# Substitutions in a nanobody against an ACT domain-containing protein

The target is an ACT domain-containing protein from Parapontixanthobacter aurantiacus.

Target sequence: MIAEMAPVLSRTHYVFAETKDDRLLTRAFDQAFAVIREDEATTLVLPIVGAGKLGIDTKELVEFARIILSVHSDLEGVGLTAAVSTELARCGIACNVIAASRHDHIFVPACAAEEAVERLEQLAKDWGRD

Starting nanobody, numbered sequentially rather than by an antibody scheme: QVQLQESGGGLVQAGGSLRLSCAASGRTKYFPEMGWFRKAPGKEREFVAAINYNGDKIYYADSVKGRFAFSRDNAKNTVYLQMNSLKPEDTAVYYCVAIQYMTKFSTEEEKFDYWGQGTQVTVSS

Predicted starting complex, target first:
């Protein structure tokens, strides 16, 4: 199951922008990768270029890379997020996981993206030998 | 486990310069933000400076802007605070700080995950 994952690094960088502004939320909806509503505010996961076009000040925001995991069937879901997050933590790479219907999306600081992909590829290889 | 080790503190006369260093060790190679706070006797801890991973975004407290220069060397996992035109008011223990995970840069002390032991800077009149 983990051995069958195929990490793919997106070329797009993202920011996690927080807002309470309903007008911004409406304007951002079509560009947002994800919209996460919390009691305090809404988080917009946006391509950094798109955030800039919306007038969001990205200078204070961390750039994230997105790694897309190719996973099949619900039977492969148990433990995958834990294994991925544990491996990245062992490497000192912080991550955020957004599990969607078709893929898990792993967000890491852009500066760590190449190593994160390498480590996840190695994780898949090592898991398959057992 | 992450450890932050400051160095470069000491005694200097007003108008002088010091360069603080902070070396990070442990498993974590990637800190989106590193920074400095300082604590003077009788005052609350205050933000001094912060720098992003690439070193191209740097924030300074108003009290040090124009006098302090912050930089980072990711190959050595080390940050440097060049402190020029030092004043007696700069006398404090300076703490290196880091955040391992964040979506936004911060100057609020409760947001920083890792703290060094501190290094004393004393500026005499």

All structures and changes in binding described here are computed predictions, and none has been checked by experiment.

## 1. Tyr30Ser/Thr103Ile

Binder Tyr30, in CDR1, lies against target Ile93, Cys111, Ala112 and Glu115 and hydrogen-bonds to that glutamate. Binder Thr103, in CDR3, touches target Phe16 and Phe64 and shares a backbone hydrogen bond with Val62.

Predicted affinity decreases, so the starting sequence remains the working design. The variant cannot be placed reliably on the target, and the effects of its two substitutions cannot be separated.

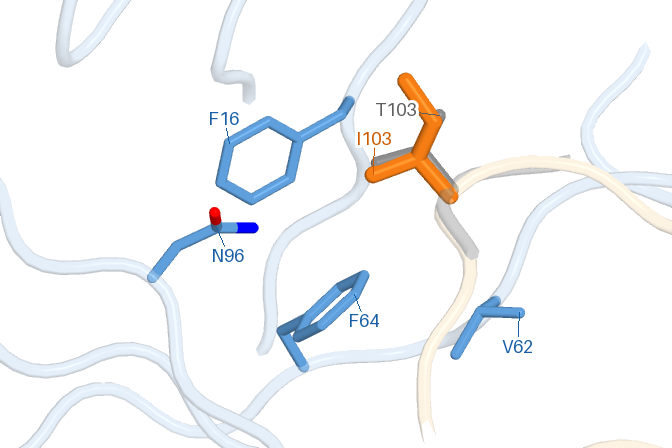
Thr103Ile is shown with the old side chain in gray, the new one in orange, and target Phe16, Val62, Phe64 and Asn96 in blue. Here and below, any dashes link polar atoms that lie close in one sampled model; the text follows the consensus of the predictions, so the two can differ.

## 2. Tyr30Val

This variant changes only binder Tyr30, putting a small branched side chain in place of the ring that rests on target Ile93, Cys111, Ala112 and Glu115.

Again predicted affinity decreases, and the tyrosine stays. No dependable binding geometry emerges. Valine is hydrophobic, but it probably lacks the reach to cover this patch, and its side chain cannot form a hydrogen bond.

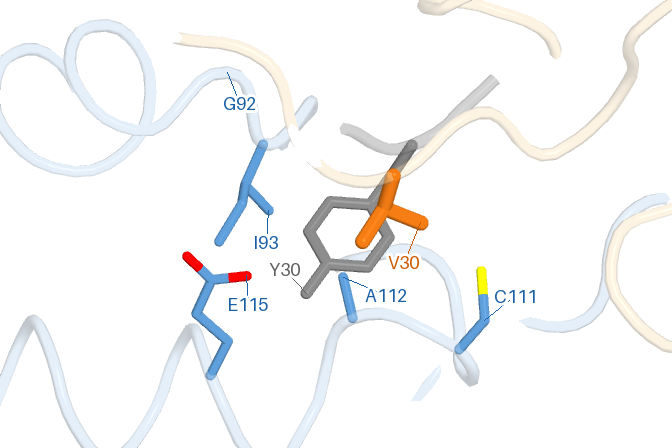
Tyr30Val is shown with target Gly92, Ile93, Cys111, Ala112 and Glu115.

## 3. Met102Ala

Binder Met102, in CDR3, rests its long, flexible side chain on target Val62.

Predicted affinity increases greatly, and the variant becomes the working design. Alanine only grazes target Val62 and Phe64, while binder Tyr59 loses its packing against target Glu60. These contacts do not explain the gain, though methionine may have crowded the loop or been costly to immobilize.

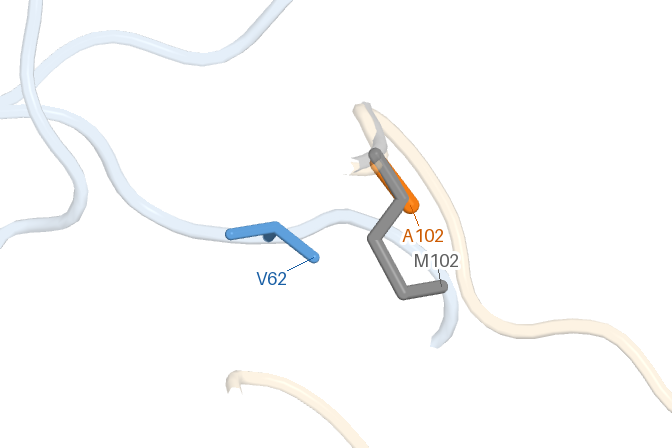
Met102Ala is shown beside target Val62.

## 4. Thr103Phe

Binder Thr103 presents a small, partly polar side chain to the rings of target Phe16 and Phe64, while its backbone bonds to Val62.

With phenylalanine, predicted affinity increases, and the substitution is carried forward. The partners and the backbone bond are unchanged, so the likely benefit is fuller nonpolar contact with the target's aromatic rings.

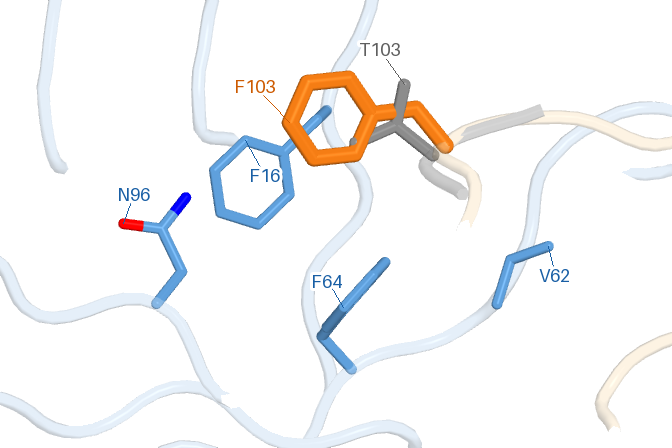
Thr103Phe appears with target Phe16, Val62, Phe64 and Asn96.

## 5. Arg27Trp/Lys29Thr

In CDR1, binder Arg27 brushes the target from Ala89 to Gly92, and binder Lys29 forms a salt bridge with target Glu115.

The pair decreases predicted affinity and is dropped. Tryptophan settles against target Cys91 and Gly92, but threonine makes no lasting contact. Losing the salt bridge may outweigh the added packing, although neither substitution is tested alone.

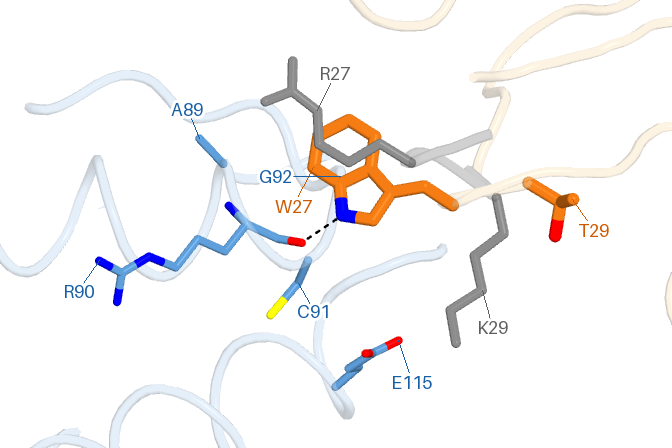
Arg27Trp/Lys29Thr is shown with target Ala89, Arg90, Cys91, Gly92 and Glu115.

## 6. Tyr101Leu

Binder Tyr101, in CDR3, sits against target Phe64 and Ala94 and hydrogen-bonds to Asn96.

Predicted affinity decreases, so tyrosine is retained. Leucine still touches target Phe64 and Ala94, but both the ring and the hydrogen bond are gone. One possible reason for the loss is that a branched side chain fits this surface less well than a flat one.

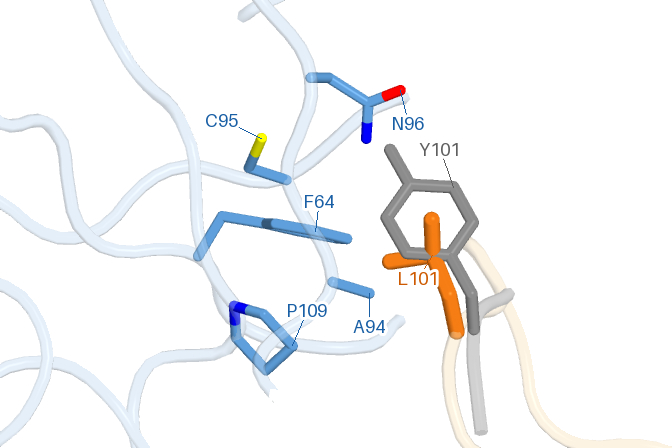
Tyr101Leu is drawn among target Phe64, Ala94, Cys95, Asn96 and Pro109.

## 7. Tyr59Asp

In the working design, binder Tyr59 in CDR2 makes only glancing contact with target Lys59 and Glu60.

Aspartate increases predicted affinity and is kept, even though it brings a negative charge near target Glu60. Meanwhile, binder Lys57 gives up a hydrogen bond to the backbone of target Lys59 and gains packing and a salt bridge with Glu60. This neighbor's new pairing may more than repay the repulsion.

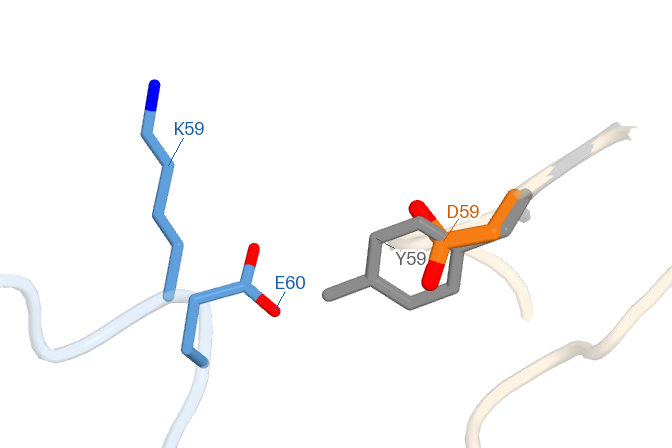
Tyr59Asp is shown with target Lys59 and Glu60.

## 8. Thr28Ile/Phe105Tyr

Binder Thr28, in CDR1, touches target Gly92 and hydrogen-bonds to its backbone. Binder Phe105, in CDR3, lies along target Glu60, Leu61 and Val62, sharing a backbone hydrogen bond with Glu60.

Predicted affinity increases, and both substitutions enter the working design. Isoleucine only skims target Gly92, while tyrosine preserves the phenylalanine's contacts. Elsewhere, binder Pro32 reaches target Cys111, binder Tyr101 reaches target Pro109, and binder Asp59 is no longer close to target Glu60. The interface may be seated better overall, but neither substitution can take the credit alone.

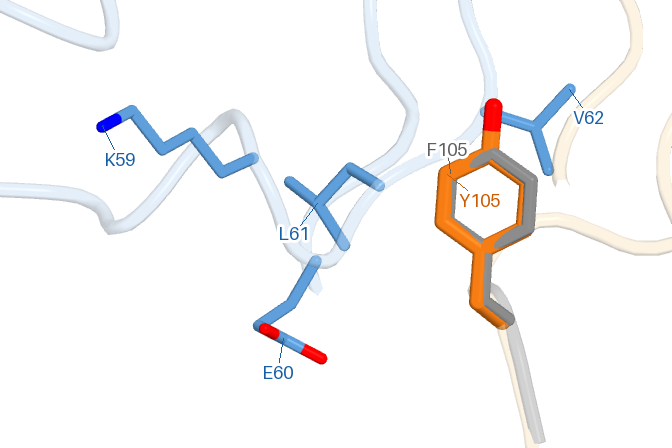
Phe105Tyr appears with target Lys59, Glu60, Leu61 and Val62.

## 9. Tyr101Ile

Binder Tyr101 now covers target Phe64, Ala94, Cys95 and Pro109 and still bonds to Asn96.

The result is a decrease in predicted affinity, and the variant is set aside. Isoleucine holds only target Ala94 and Cys95. Binder Pro32 also leaves target Cys111, and binder Gln100 loses its hydrogen bond to the backbone of target Gly92. As with leucine, hydrophobicity seems insufficient without the ring's shape.

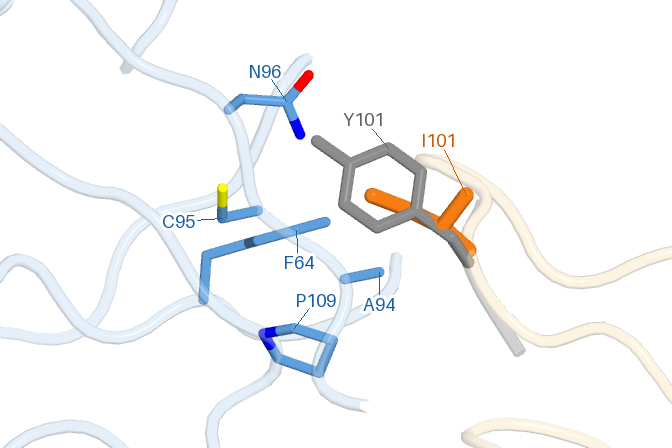
Tyr101Ile is shown with target Phe64, Ala94, Cys95, Asn96 and Pro109.

## 10. Phe103Trp/Tyr105His

Binder Phe103 meets target Phe16 and Phe64, while binder Tyr105 runs along target Glu60, Leu61 and Val62.

Predicted affinity decreases sharply, and the working design stands. Both positions keep their packing partners and backbone bonds. Tryptophan even adds contact with target Thr43, and histidine bonds to the backbone of target Leu61, so the contacts do not account for the loss. Tryptophan could be too bulky, histidine too small and polar, or both.

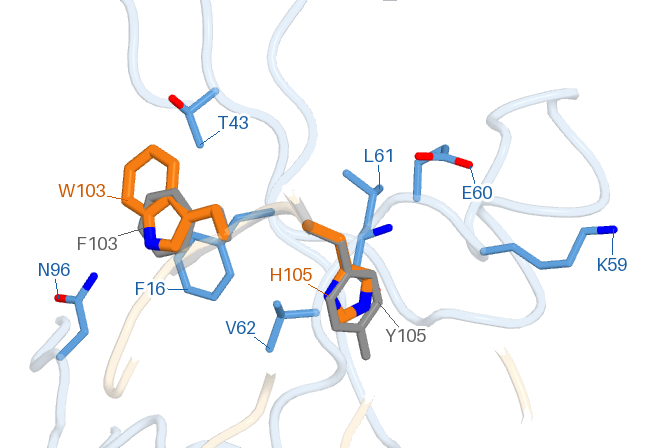
Phe103Trp/Tyr105His is drawn with target Phe16, Thr43, Lys59, Glu60, Leu61, Val62 and Asn96.

## 11. Tyr101Phe

This substitution removes only the hydroxyl from binder Tyr101, which bonds to target Asn96 and covers Phe64, Ala94, Cys95 and Pro109.

Predicted affinity is essentially unchanged, and tyrosine stays. Phenylalanine keeps that packing without the hydrogen bond, though binder Pro32 loses touch with target Cys111. Set beside leucine and isoleucine, this suggests that the ring matters more than the hydroxyl.

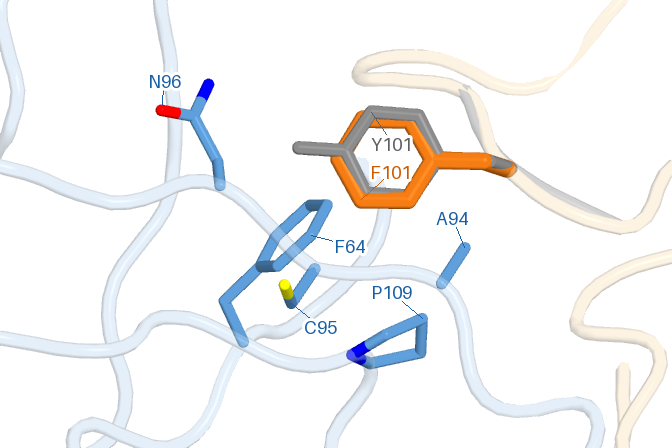
Tyr101Phe appears among target Phe64, Ala94, Cys95, Asn96 and Pro109.

## 12. Tyr53Glu/Tyr101Lys

Charged residues replace two binder rings: Tyr53 in CDR2, which touches target Cys111, and Tyr101, which occupies the patch around target Phe64 and Pro109.

Together they decrease predicted affinity, and neither is kept. Glutamate still touches target Cys111. Lysine bonds to target Asn96 and the backbone of Cys95 but loses the ring's packing. Binder Phe103 gains contact with target Asn96, whereas binder Pro32 leaves target Pro109 and Cys111, and binder Arg27 loses its bond to the backbone of target Ala89. Polar bonds probably compensate poorly for the ring, though the glutamate may also contribute.

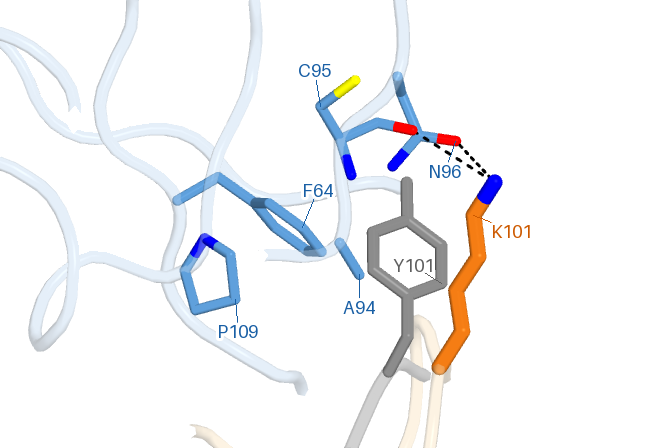
Tyr101Lys is shown with target Phe64, Ala94, Cys95, Asn96 and Pro109.

## 13. Tyr105Lys

A flexible, positive side chain replaces binder Tyr105, which lies across target Glu60, Leu61 and Val62.

A large decrease in predicted affinity follows, so tyrosine remains. Lysine keeps the backbone bond and packing with target Glu60 and bonds to the backbone of Lys59, but it leaves Leu61 and Val62. Binder Lys57 stops packing against target Glu60, and binder Asp59 again sits near that like charge. Uncovering the hydrophobic pair is a likely cause of the loss.

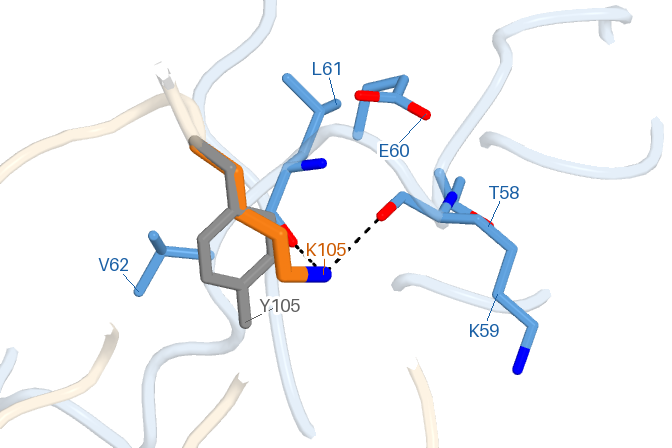
Tyr105Lys is drawn with target Thr58, Lys59, Glu60, Leu61 and Val62.

## 14. Lys104Val

Binder Lys104, in CDR3, touches target Leu61. Its initial salt bridge with target Glu60 is already absent from the working design.

Predicted affinity holds about steady, and lysine is retained. Valine also touches target Leu61, suggesting that nonpolar contact is enough here.

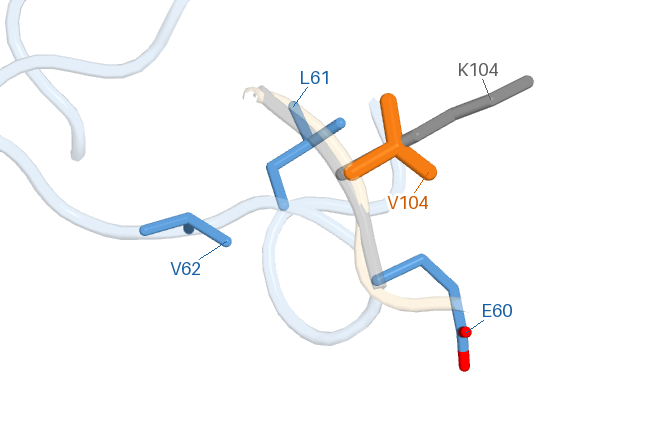
Lys104Val appears with target Glu60, Leu61 and Val62.

## 15. Ile28Val

Binder Ile28, which only brushes target Gly92, is shortened by one carbon.

There is no appreciable change in predicted affinity, and isoleucine stays. Valine makes the same faint contact. Binder Tyr101 loses its hydrogen bond to target Asn96, consistent with that bond contributing little.

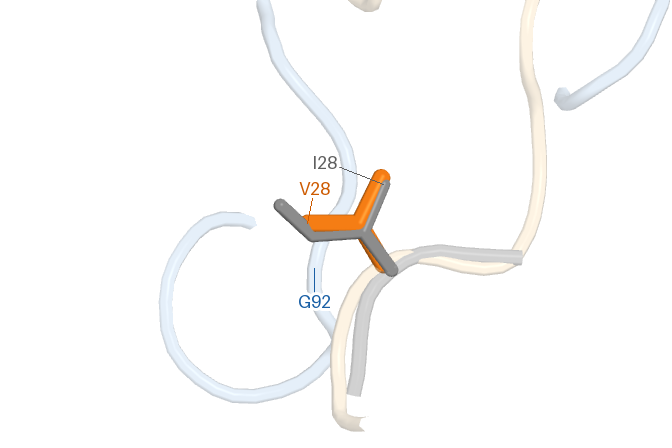
Ile28Val is shown beside target Gly92.

## The final design and what the target favors

The best design is variant 8, which carries Thr28Ile/Tyr59Asp/Met102Ala/Thr103Phe/Phe105Tyr. Its predicted affinity is far above that of the starting nanobody, and its interface is modelled with confidence.

Final sequence: QVQLQESGGGLVQAGGSLRLSCAASGRIKYFPEMGWFRKAPGKEREFVAAINYNGDKIDYADSVKGRFAFSRDNAKNTVYLQMNSLKPEDTAVYYCVAIQYAFKYSTEEEKFDYWGQGTQVTVSS

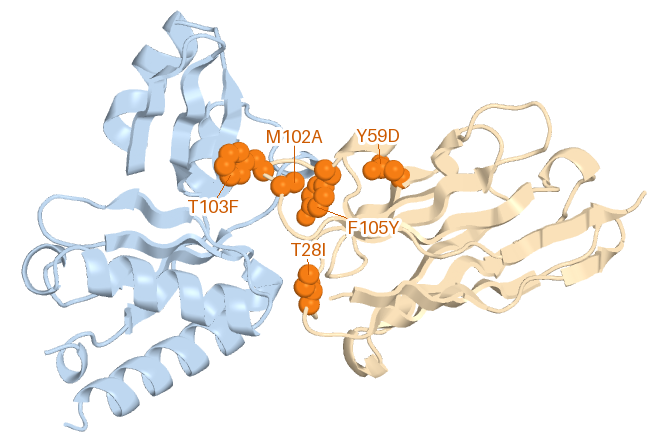
The final complex is shown with the target in pale blue, the binder in pale orange, and side chains that differ from the start as orange spheres.

The predictions favor a binder whose CDR3 lays aromatic rings on the target's nonpolar patches. Binder position 101 suits tyrosine or phenylalanine against target Phe64, Ala94, Cys95 and Pro109. Position 103 suits phenylalanine beside target Phe16 and Phe64, and position 105 suits tyrosine or phenylalanine over target Leu61 and Val62. Backbone hydrogen bonds tie this loop to target Glu60 and Val62. Between the rings, alanine is strongly preferred to methionine at 102, while 104 accepts lysine or valine.

Outside CDR3, the predictions favor keeping binder Tyr30 and probably Lys29 against target Glu115. They also favor aspartate at binder position 59, with binder Lys57 paired to target Glu60. Binder position 28 tolerates isoleucine or valine.

They disfavor valine at binder position 30, branched aliphatic side chains at 101, lysine at 105, and the pairs Phe103Trp/Tyr105His and Tyr53Glu/Tyr101Lys. On this target, an added hydrogen bond appears to be a poor trade for a well-fitted ring.